Target, a bacterial GrpB family protein: MLQENKDSFATCEVQIFPYDPQWKVEFEKIKGMITRYAGEYFSAIEHVGSTSVEGLGAKPIIDLDAVLRCPNDLPKVIEALSQHGYVHQGDLGLPGREAFFRPRDYNDEEKGVMRYHLYVCLPDAKPYREHLAFRDYLRCHPNAREEYQQLKVQLAQQYRFDVDAYCEHKTEFVRSILRRCGY

Starting design, a 92-residue minibinder: MKRKILTASFKVGDRESSIEILKEDGRITEIFVRFDGRLYRINPEEVEDITDLYEVIRKLIFEKGGLTDEEKELFMKLLVEEINKLFKHYPY

Folding the sequences together gives this model.
């Protein structure tokens, strides 16, 4: 179902930070953590989103897609992660991708990693394939990467207090790239 | 100036909880949580992501005590469910 009648969660101005090579290191720390908790259920844990693209400015939040080996293992992953303090948020309107979070003060391990979004994906889920396609395209197309960077900065300035407009225009660009990839 | 109030409410046992979120011109400017006859104000600048909101509410409510482990689990489940109904989640 479309999310057309919902609001955006917007508490402060949108800020884009320059690319930080440390983001790769932080991804690996978080990946290692998730692997210890539930790694037997995953065929891959992918770094996605803007922080996964070298040279691309972003909000400093690591996005991870952990891909299930077997689609039927989702309940086992929910249980395994819950034993480590994770709360299952559901698919948030994107079928095949399930969001999880853990309180930032849960333990020293959680406090010791950068902010992150954890998604558990079915192997062939559309959101997962799109995350990879978009990431891989930007990694290989410097002009598109620069265009996206400039767009995000411009949108953050132009829609300083209108996060819906910012996110909607950003999404339009992402979908245009995905169409170039065959989606 | 366009103002909008978003409300989520739920019960755990006999205790009712409500969260009121005021938006002005697309930006969240006030967050109030009501629980067990008390009102808590959350500074929107301390909650950059929706999961920050869950964390702050969890800490505020669980610190006060009075919930069993089973009630805490249900509280978090309902909080997440009701707040997620209010907000868009962008794929990118």
């Amino acid at each position: 179902m479309l999310q057309e009648n919902k609001d955006s969660f917007a508490t402060c101005e949108v800020q884009i930070f320059p690319y930080d090579p440390q983001w790769k290191v932080e991804f690996e720390k978080i990946k290692g953590m998730i692997t210890r908790y539930a790694g037997e259920y995953f065929s891959a844990i992918e770094h996605v989103g803007s922080t996964s693209v070298e040279g691309l400015g972003a909000k400093p939040i690591i996005d991870l897609d952990a891909v299930l080996r077997c689609p039927n293992d989702l309940p086992k992953v929910i249980e395994a992660l819950s034993q480590h303090g994770y709360v299952h948020q559901g698919d948030l309107g994107l079928p095949g991708r399930e969001a999880f979070f853990r309180p930032r003060d849960y333990n020293d391990e959680e406090k010791g990693v950068m902010r992150y979004h954890l998604y558990v994906c079915l192997p062939d889920a559309k959101p997962y394939r799109e995350h990879l396609a978009f990431r891989d395209y930007l990694r290989c197309h410097p002009n598109a990467r620069e265009e996206y960077q400039q767009l995000k900065v411009q949108l953050a300035q132009q829609y300083r207090f209108d996060v819906d407009a910012y996110c909607e225009h950003k999404t339009e660009f992402v979908r245009s790239i995905l169409r170039r990839c065959g989606y | 100036m366009k103002r909008k109030i978003l409300t989520a409410s739920f019960k755990v046992g006999d205790r009712e909880s409500s969260i009121e979120i005021l938006k002005e011109d697309g930006r969240i400017t006030e967050i109030f949580v009501r629980f067990d006859g008390r009102l808590y104000r959350i500074n929107p600048e301390e909650v950059e992501d929706i999961t920050d909101l869950y964390e702050v509410i969890r800490k505020l409510i669980f610190e006060k005590g009075g919930l069993t482990d089973e009630e805490k689990e249900l509280f978090m489940k309902l909080l997440v469910e009701e707040i997620n109904k209010l907000f868009k989640h962008y794929p990118y």

The site has three parts. The target's N-terminal loop, including Asp7, Phe9 and Thr11, lies against the binder's strands and first helix. A patch around target Phe101, Pro103 and Arg115 meets the binder's helices and a neighbouring loop. Target helices bearing His131, Asp164 and Lys170 receive the binder's C-terminal tail.

All structures and outcomes here come from computational prediction, and none has been checked by experiment. Substitutions are always in the binder, and each variant is built on and compared with the current lead, initially the starting design.

## Variant 1: p.Lys23His + p.Ile50Phe

Lys23, on strand 2, forms a salt bridge with target Asp7 and hydrogen-bonds to Ser8; Ile50, on helix 1, rests against target Phe9. The pair is predicted to weaken binding greatly. No reliable pose emerges, so the new contacts are unknown. A shorter, mostly neutral histidine may lose the salt bridge, or the added ring may crowd Phe9.

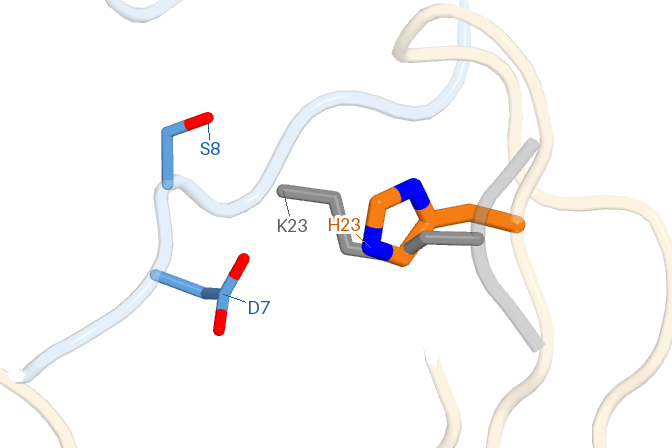
Overlay of p.Lys23His on the earlier pose, with the old side chain gray, the new one orange, and target Asp7 and Ser8 blue. Dashes in these pictures mark polar contacts in a single prediction; the description keeps to bonds found in a majority of the models.

## Variant 2: p.Ile28Arg + p.Glu55Arg

Ile28, on strand 3, lies along target Phe9 to Thr11 and pairs with the Ala10 backbone. Glu55, on helix 1, touches target Pro103 and Arg104, near Asp105. Computed binding goes down sharply, and the binder cannot be placed with confidence. Burying a charge beside Phe9 is a plausible cause, though neither arginine is tested alone.

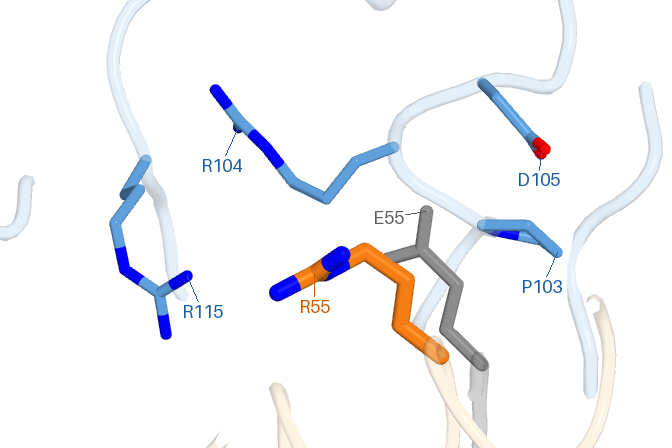
Overlay of p.Glu55Arg on the earlier pose, with target Pro103, Arg104 and Asp105.

## Variant 3: p.Asp49Glu + p.Pro91Gln

Loop residue Asp49 pairs with target Arg115. In the tail, Pro91 touches target Leu94 and hydrogen-bonds through its backbone to His131. This variant is predicted to bind better and becomes the current lead.

Glu49 lies against target Arg115 and hydrogen-bonds to His117. Gln91 hydrogen-bonds to target Arg97 and His131 and touches Tyr119. Both longer side chains appear to reach additional polar partners, and either could supply the gain.

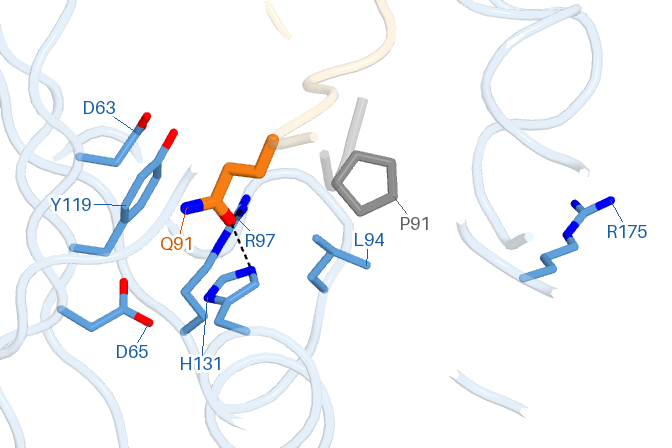
The p.Pro91Gln substitution among target Leu94, Arg97, Tyr119 and His131.

## Variant 4: p.Ile50Tyr + p.Lys59Glu

On helix 1, Ile50 contacts target Phe9 and Lys59 forms a salt bridge with target Asp105. The predicted effect is negative. Tyr50 still meets Phe9, but Glu59 puts a negative charge beside Asp105. Turning attraction into repulsion is a likely cost, and tyrosine's bulk may add to it.

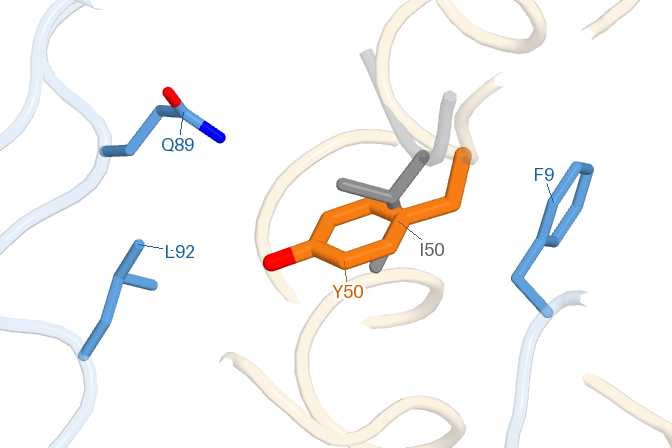
The p.Ile50Tyr substitution with target Phe9, Gln89 and Leu92.

## Variant 5: p.Asn84Tyr + p.Phe87Leu

Asn84, on helix 2, touches target Leu92, while Phe87 in the tail covers target Asp7 to Phe9. The variant is predicted to bind much worse. Both replacements keep those partners, so the local contacts do not explain the drop. Leucine may fill the space less well, and elsewhere salt bridges to target Arg115 and Asp105 disappear.

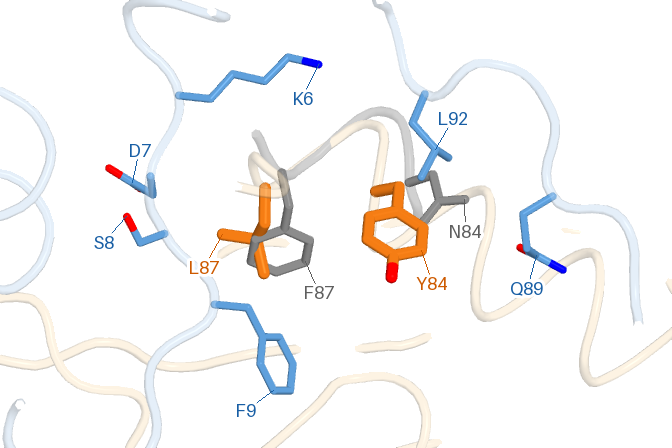
Both p.Asn84Tyr + p.Phe87Leu, with target Asp7, Ser8, Phe9 and Leu92.

## Variant 6: p.Lys23Tyr + p.Glu55Lys

In the current lead, Lys23 pairs with target Asp7 and Asp164, and Glu55 touches target Pro103. The substitutions are predicted to be very harmful. The binder shifts: Tyr23 moves to target Phe9, Thr11 and Cys12, Lys55 has no stable partner, and binder Lys4 also leaves Asp7. Losing the charge at position 23 may unseat the target loop, although the reversal at 55 could contribute.

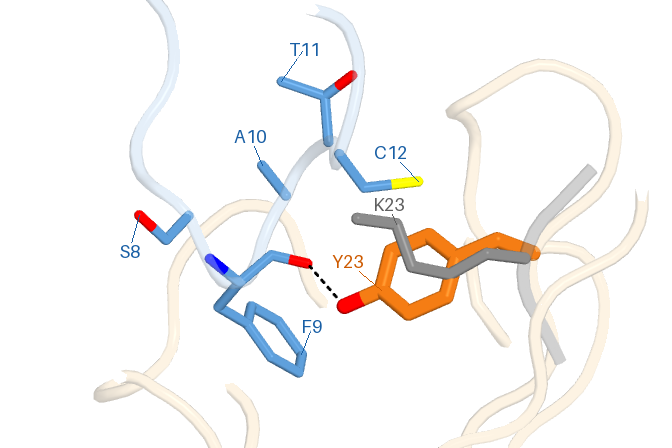
The p.Lys23Tyr substitution beside target Ser8 to Cys12, with the old binder overlaid on the new pose.

## Variant 7: p.Val47Leu + p.Met76Leu

The backbone of loop residue Val47 hydrogen-bonds to target Thr11; Met76, on helix 2, makes no lasting contact. Computed binding goes up, making this the current lead. Leu47 keeps the hydrogen bond and reaches target Phe9, while Leu76 meets target Val87. Added hydrophobic packing at either position probably accounts for the improvement.

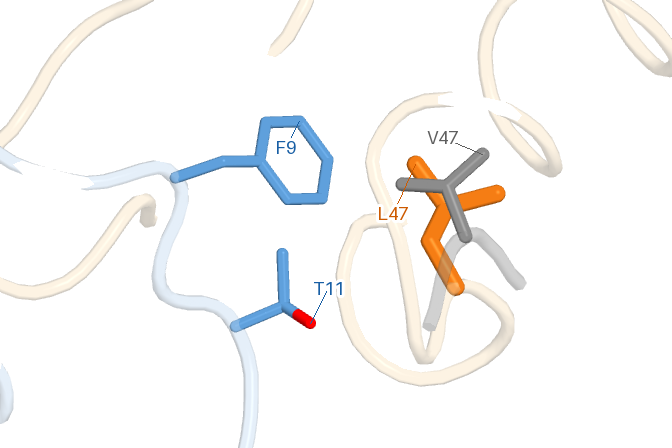
The p.Val47Leu substitution beside target Phe9 and Thr11.

## Variant 8: p.Thr51Asn + p.Glu73Arg

Thr51, on helix 1, sits against target Phe101, and Glu73, on helix 2, has no regular target partner. The pair is predicted to be harmless but brings no gain, so it is not kept. Asn51 still touches Phe101 and Arg73 stays unengaged, which likely explains the tolerance.

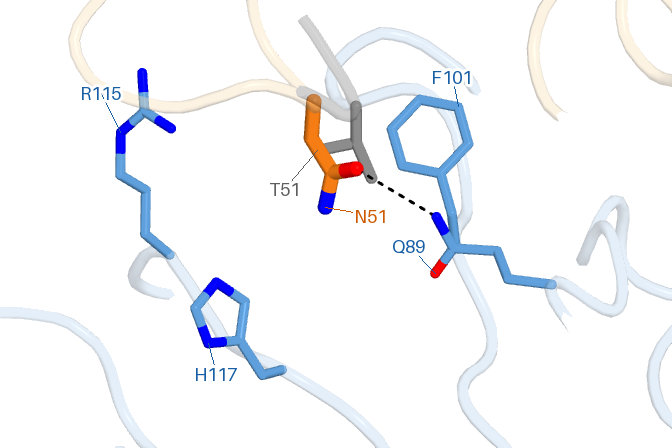
The p.Thr51Asn substitution with target Gln89, Phe101, Arg115 and His117.

## Variant 9: p.Phe87Met + p.Tyr92Leu

Phe87 lies on target Ser8 and Phe9. The terminal Tyr92 contacts target His131 and Val174, and its backbone hydrogen-bonds to Lys170. The predicted effect is strongly negative. In a shifted pose, Met87 only grazes target Asp7 and Leu92 loses steady contact. One or both aromatic rings seem to help hold the tail in place.

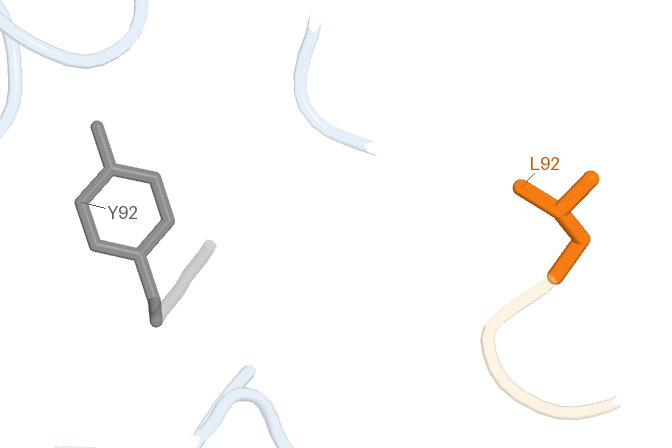
The p.Tyr92Leu substitution, with the old binder overlaid on the new pose and no target residue near enough to draw.

## Variant 10: p.Glu48Asp + p.Leu53Ile

Loop residue Glu48 pairs with target Arg115, and Leu53, on helix 1, presses against target Phe9. The changes are predicted to weaken binding substantially. Asp48 retains the salt bridge, but Ile53 loses Phe9, the binder moves, and its salt bridges to target Asp7 break. Isoleucine branches closer to the backbone than leucine and may fit poorly here, though the shorter acid cannot be ruled out.

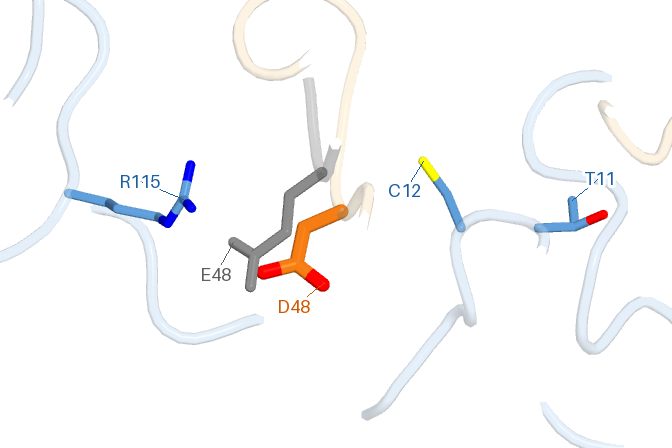
The p.Glu48Asp substitution with target Thr11, Cys12 and Arg115.

## Variant 11: p.Glu48Met + p.Tyr92Glu

Glu48 offers its charge to target Arg115, while Tyr92 rests on target His131 and Val174. This variant is predicted to bind worse. Met48 touches Arg115 without a salt bridge; Glu92 pairs with target Lys170 and contacts target Lys59. The new ion pair apparently fails to make up for the lost one, the lost ring, or both.

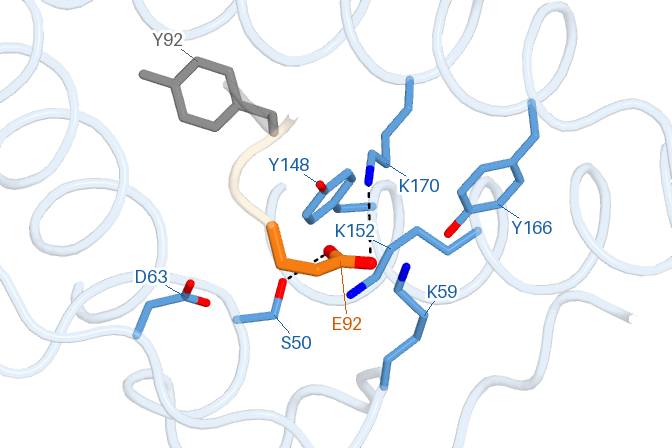
The p.Tyr92Glu substitution with target residues including Lys59, Tyr166 and Lys170.

## Variant 12: p.Phe87Tyr + p.Lys88Asn

Phe87 contacts target Ser8 and Phe9. Its neighbour Lys88 runs along target Lys6 and Asp7, pairs backbones with Asp7, and forms a salt bridge with Glu168. Computed binding goes down steeply, leaving no trustworthy pose. The added hydroxyl may not suit the space by Phe9, or asparagine may give up useful reach and charge.

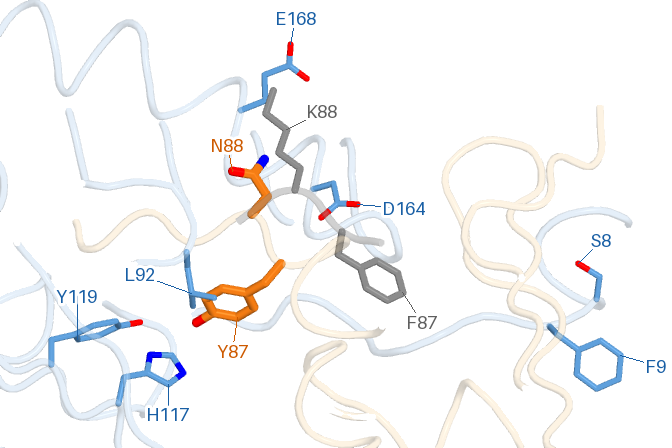
Both p.Phe87Tyr + p.Lys88Asn, with target Ser8, Phe9, Asp164 and Glu168.

## Variant 13: p.Glu55Gln + p.Tyr90Arg

Glu55 touches target Pro103 and hydrogen-bonds to the Arg104 backbone. Tyr90, in the tail, hydrogen-bonds to target Asp164 and lies among Ser8, Cys167 and Glu168. Computed binding stays about level, and the current lead stands.

Gln55 preserves the old contacts, suggesting that they need no negative charge. Arg90 hydrogen-bonds to target His117 and, through its backbone, to Arg97. These bonds may offset the lost packing and the nearby positive charge of target Lys59.

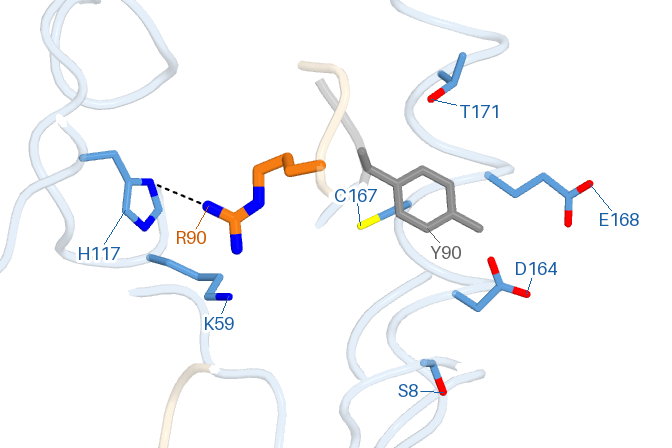
The p.Tyr90Arg substitution with target Lys59, His117, Asp164 and Cys167.

## Variant 14: p.Leu76Gly + p.Gln91Arg

Leu76 meets target Val87. In the current lead, Gln91 touches target Leu94 and hydrogen-bonds to Glu130 and the Pro127 backbone. The pair is predicted to be harmful. Gly76 loses Val87, while Arg91 keeps Leu94 and forms a salt bridge with Glu130 but leaves Pro127. Glycine removes packing and may loosen helix 2, perhaps outweighing any benefit from the new charge.

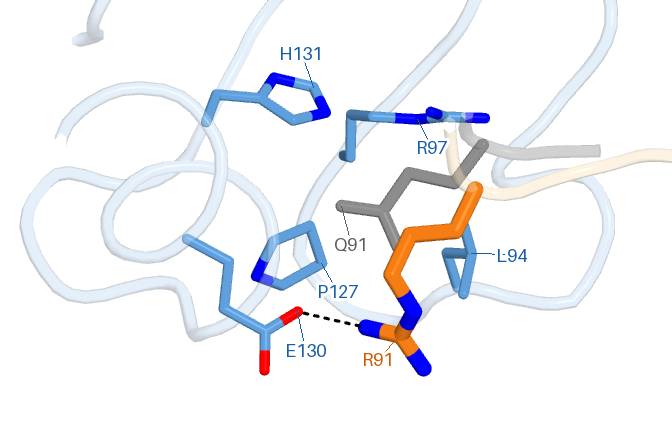
The p.Gln91Arg substitution with target Leu94, Pro127 and Glu130.

## Variant 15: p.Arg27Asn + p.Arg58Tyr

Arg27, on strand 3, only brushes target Ala10, Thr11 and Phe161. Arg58, on helix 1, lies against target Pro103 and pairs with Asp105. The variant is predicted to bind far worse, and its placement is uncertain. Losing the Asp105 salt bridge is one possible reason, but there are no dependable contacts to confirm it.

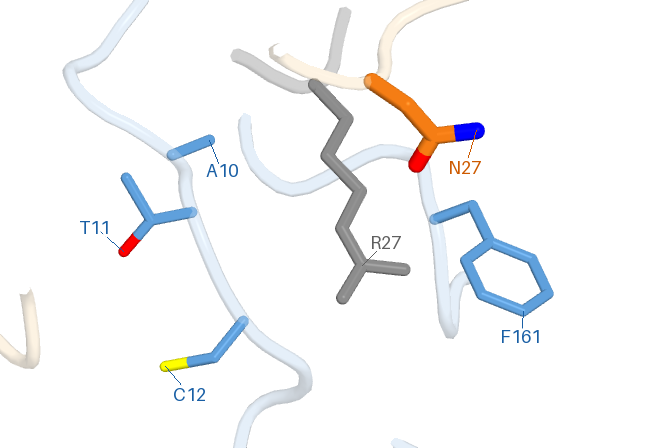
Overlay of p.Arg27Asn on the earlier pose, with target Ala10, Thr11 and Phe161.

## Variant 16: p.Gly26Leu + p.Leu47Met

Loop residue Gly26 skims target Ala10, and Leu47 contacts target Phe9 and Thr11. The predicted effect is roughly neutral, and neither substitution is carried forward. Leu26 reaches target Asp162 with no evident net benefit. Met47 keeps both the Phe9 packing and the backbone bond to Thr11, so another long hydrophobic side chain seems to serve here.

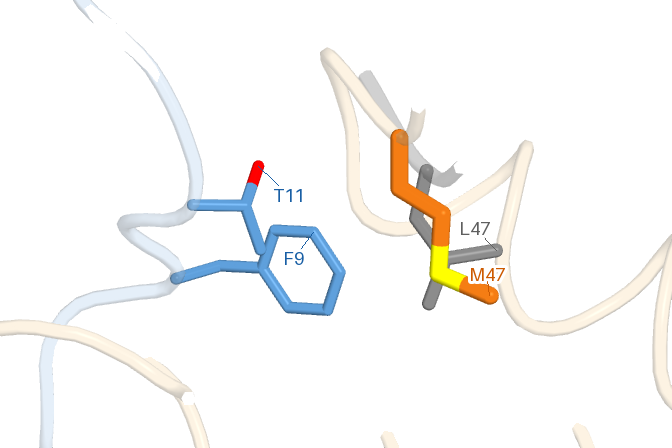
The p.Leu47Met substitution beside target Phe9 and Thr11.

## Variant 17: p.Glu49Asp + p.Lys59Arg

Glu49 hydrogen-bonds to target His117, and binder Lys59 pairs with target Asp105. The substitutions are predicted to weaken binding. Both charges are conserved, yet Asp49 makes only glancing contact with target Phe9, Arg115 and His117, and Arg59 hardly meets Asp105. Length and shape probably matter at one or both positions.

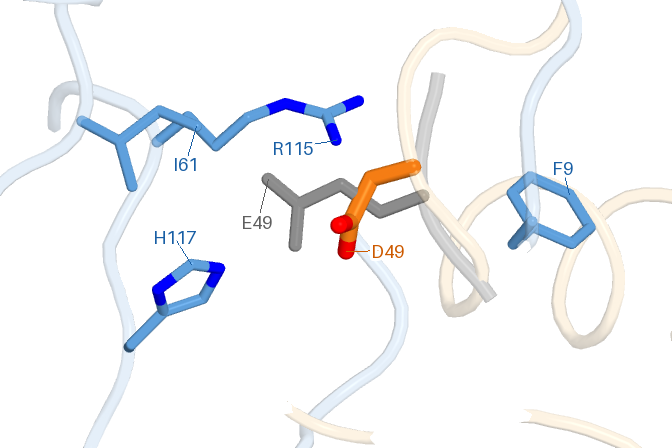
The p.Glu49Asp substitution with target Phe9, Arg115 and His117.

## The resulting design

The overall best is variant 7, which carries p.Val47Leu + p.Asp49Glu + p.Met76Leu + p.Pro91Gln and is predicted to bind far better than the starting design.

Final sequence: MKRKILTASFKVGDRESSIEILKEDGRITEIFVRFDGRLYRINPEELEEITDLYEVIRKLIFEKGGLTDEEKELFLKLLVEEINKLFKHYQY

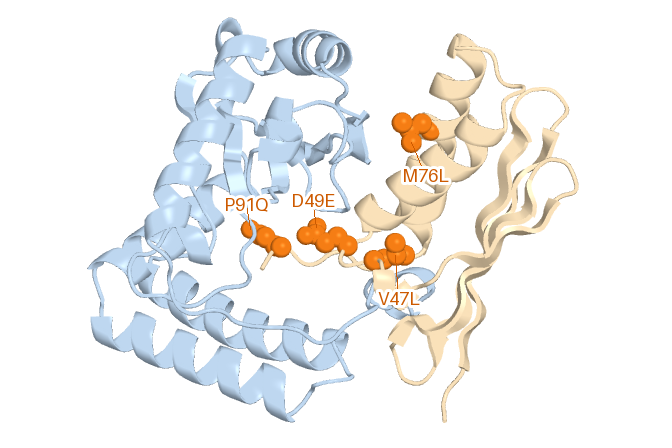
The final complex, with the target pale blue, the binder pale orange, and side chains that differ from the start as orange spheres.

## What the predictions favor

Because substitutions come in pairs, preferences at single positions are inferences. The predictions favor a close hydrophobic fit around target Phe9, built from binder Ile28, Ile50, Leu53, Phe87 and leucine or methionine at 47. Binder Leu76 extends the packing to target Val87, and an aromatic residue at binder position 92 covers target His131 and Val174.

Around this core, they favor polar side chains of matching charge and reach: binder Lys23 for target Asp7, binder Arg58 and Lys59 for target Asp105, and binder Glu48 and Glu49 for target Arg115 and His117. Glutamine at binder position 91 suits the region around target Glu130 and His131.

Binder positions 26, 51, 73 and 90 appear to tolerate the changes tried, as does 55 with glutamine. The predictions argue against replacing Lys23, Phe87 or Tyr92, putting positive charge at 28 or 55, facing target Asp105 with an acid at 59, or placing glycine at 76. Even conservative swaps call for caution around target Phe9.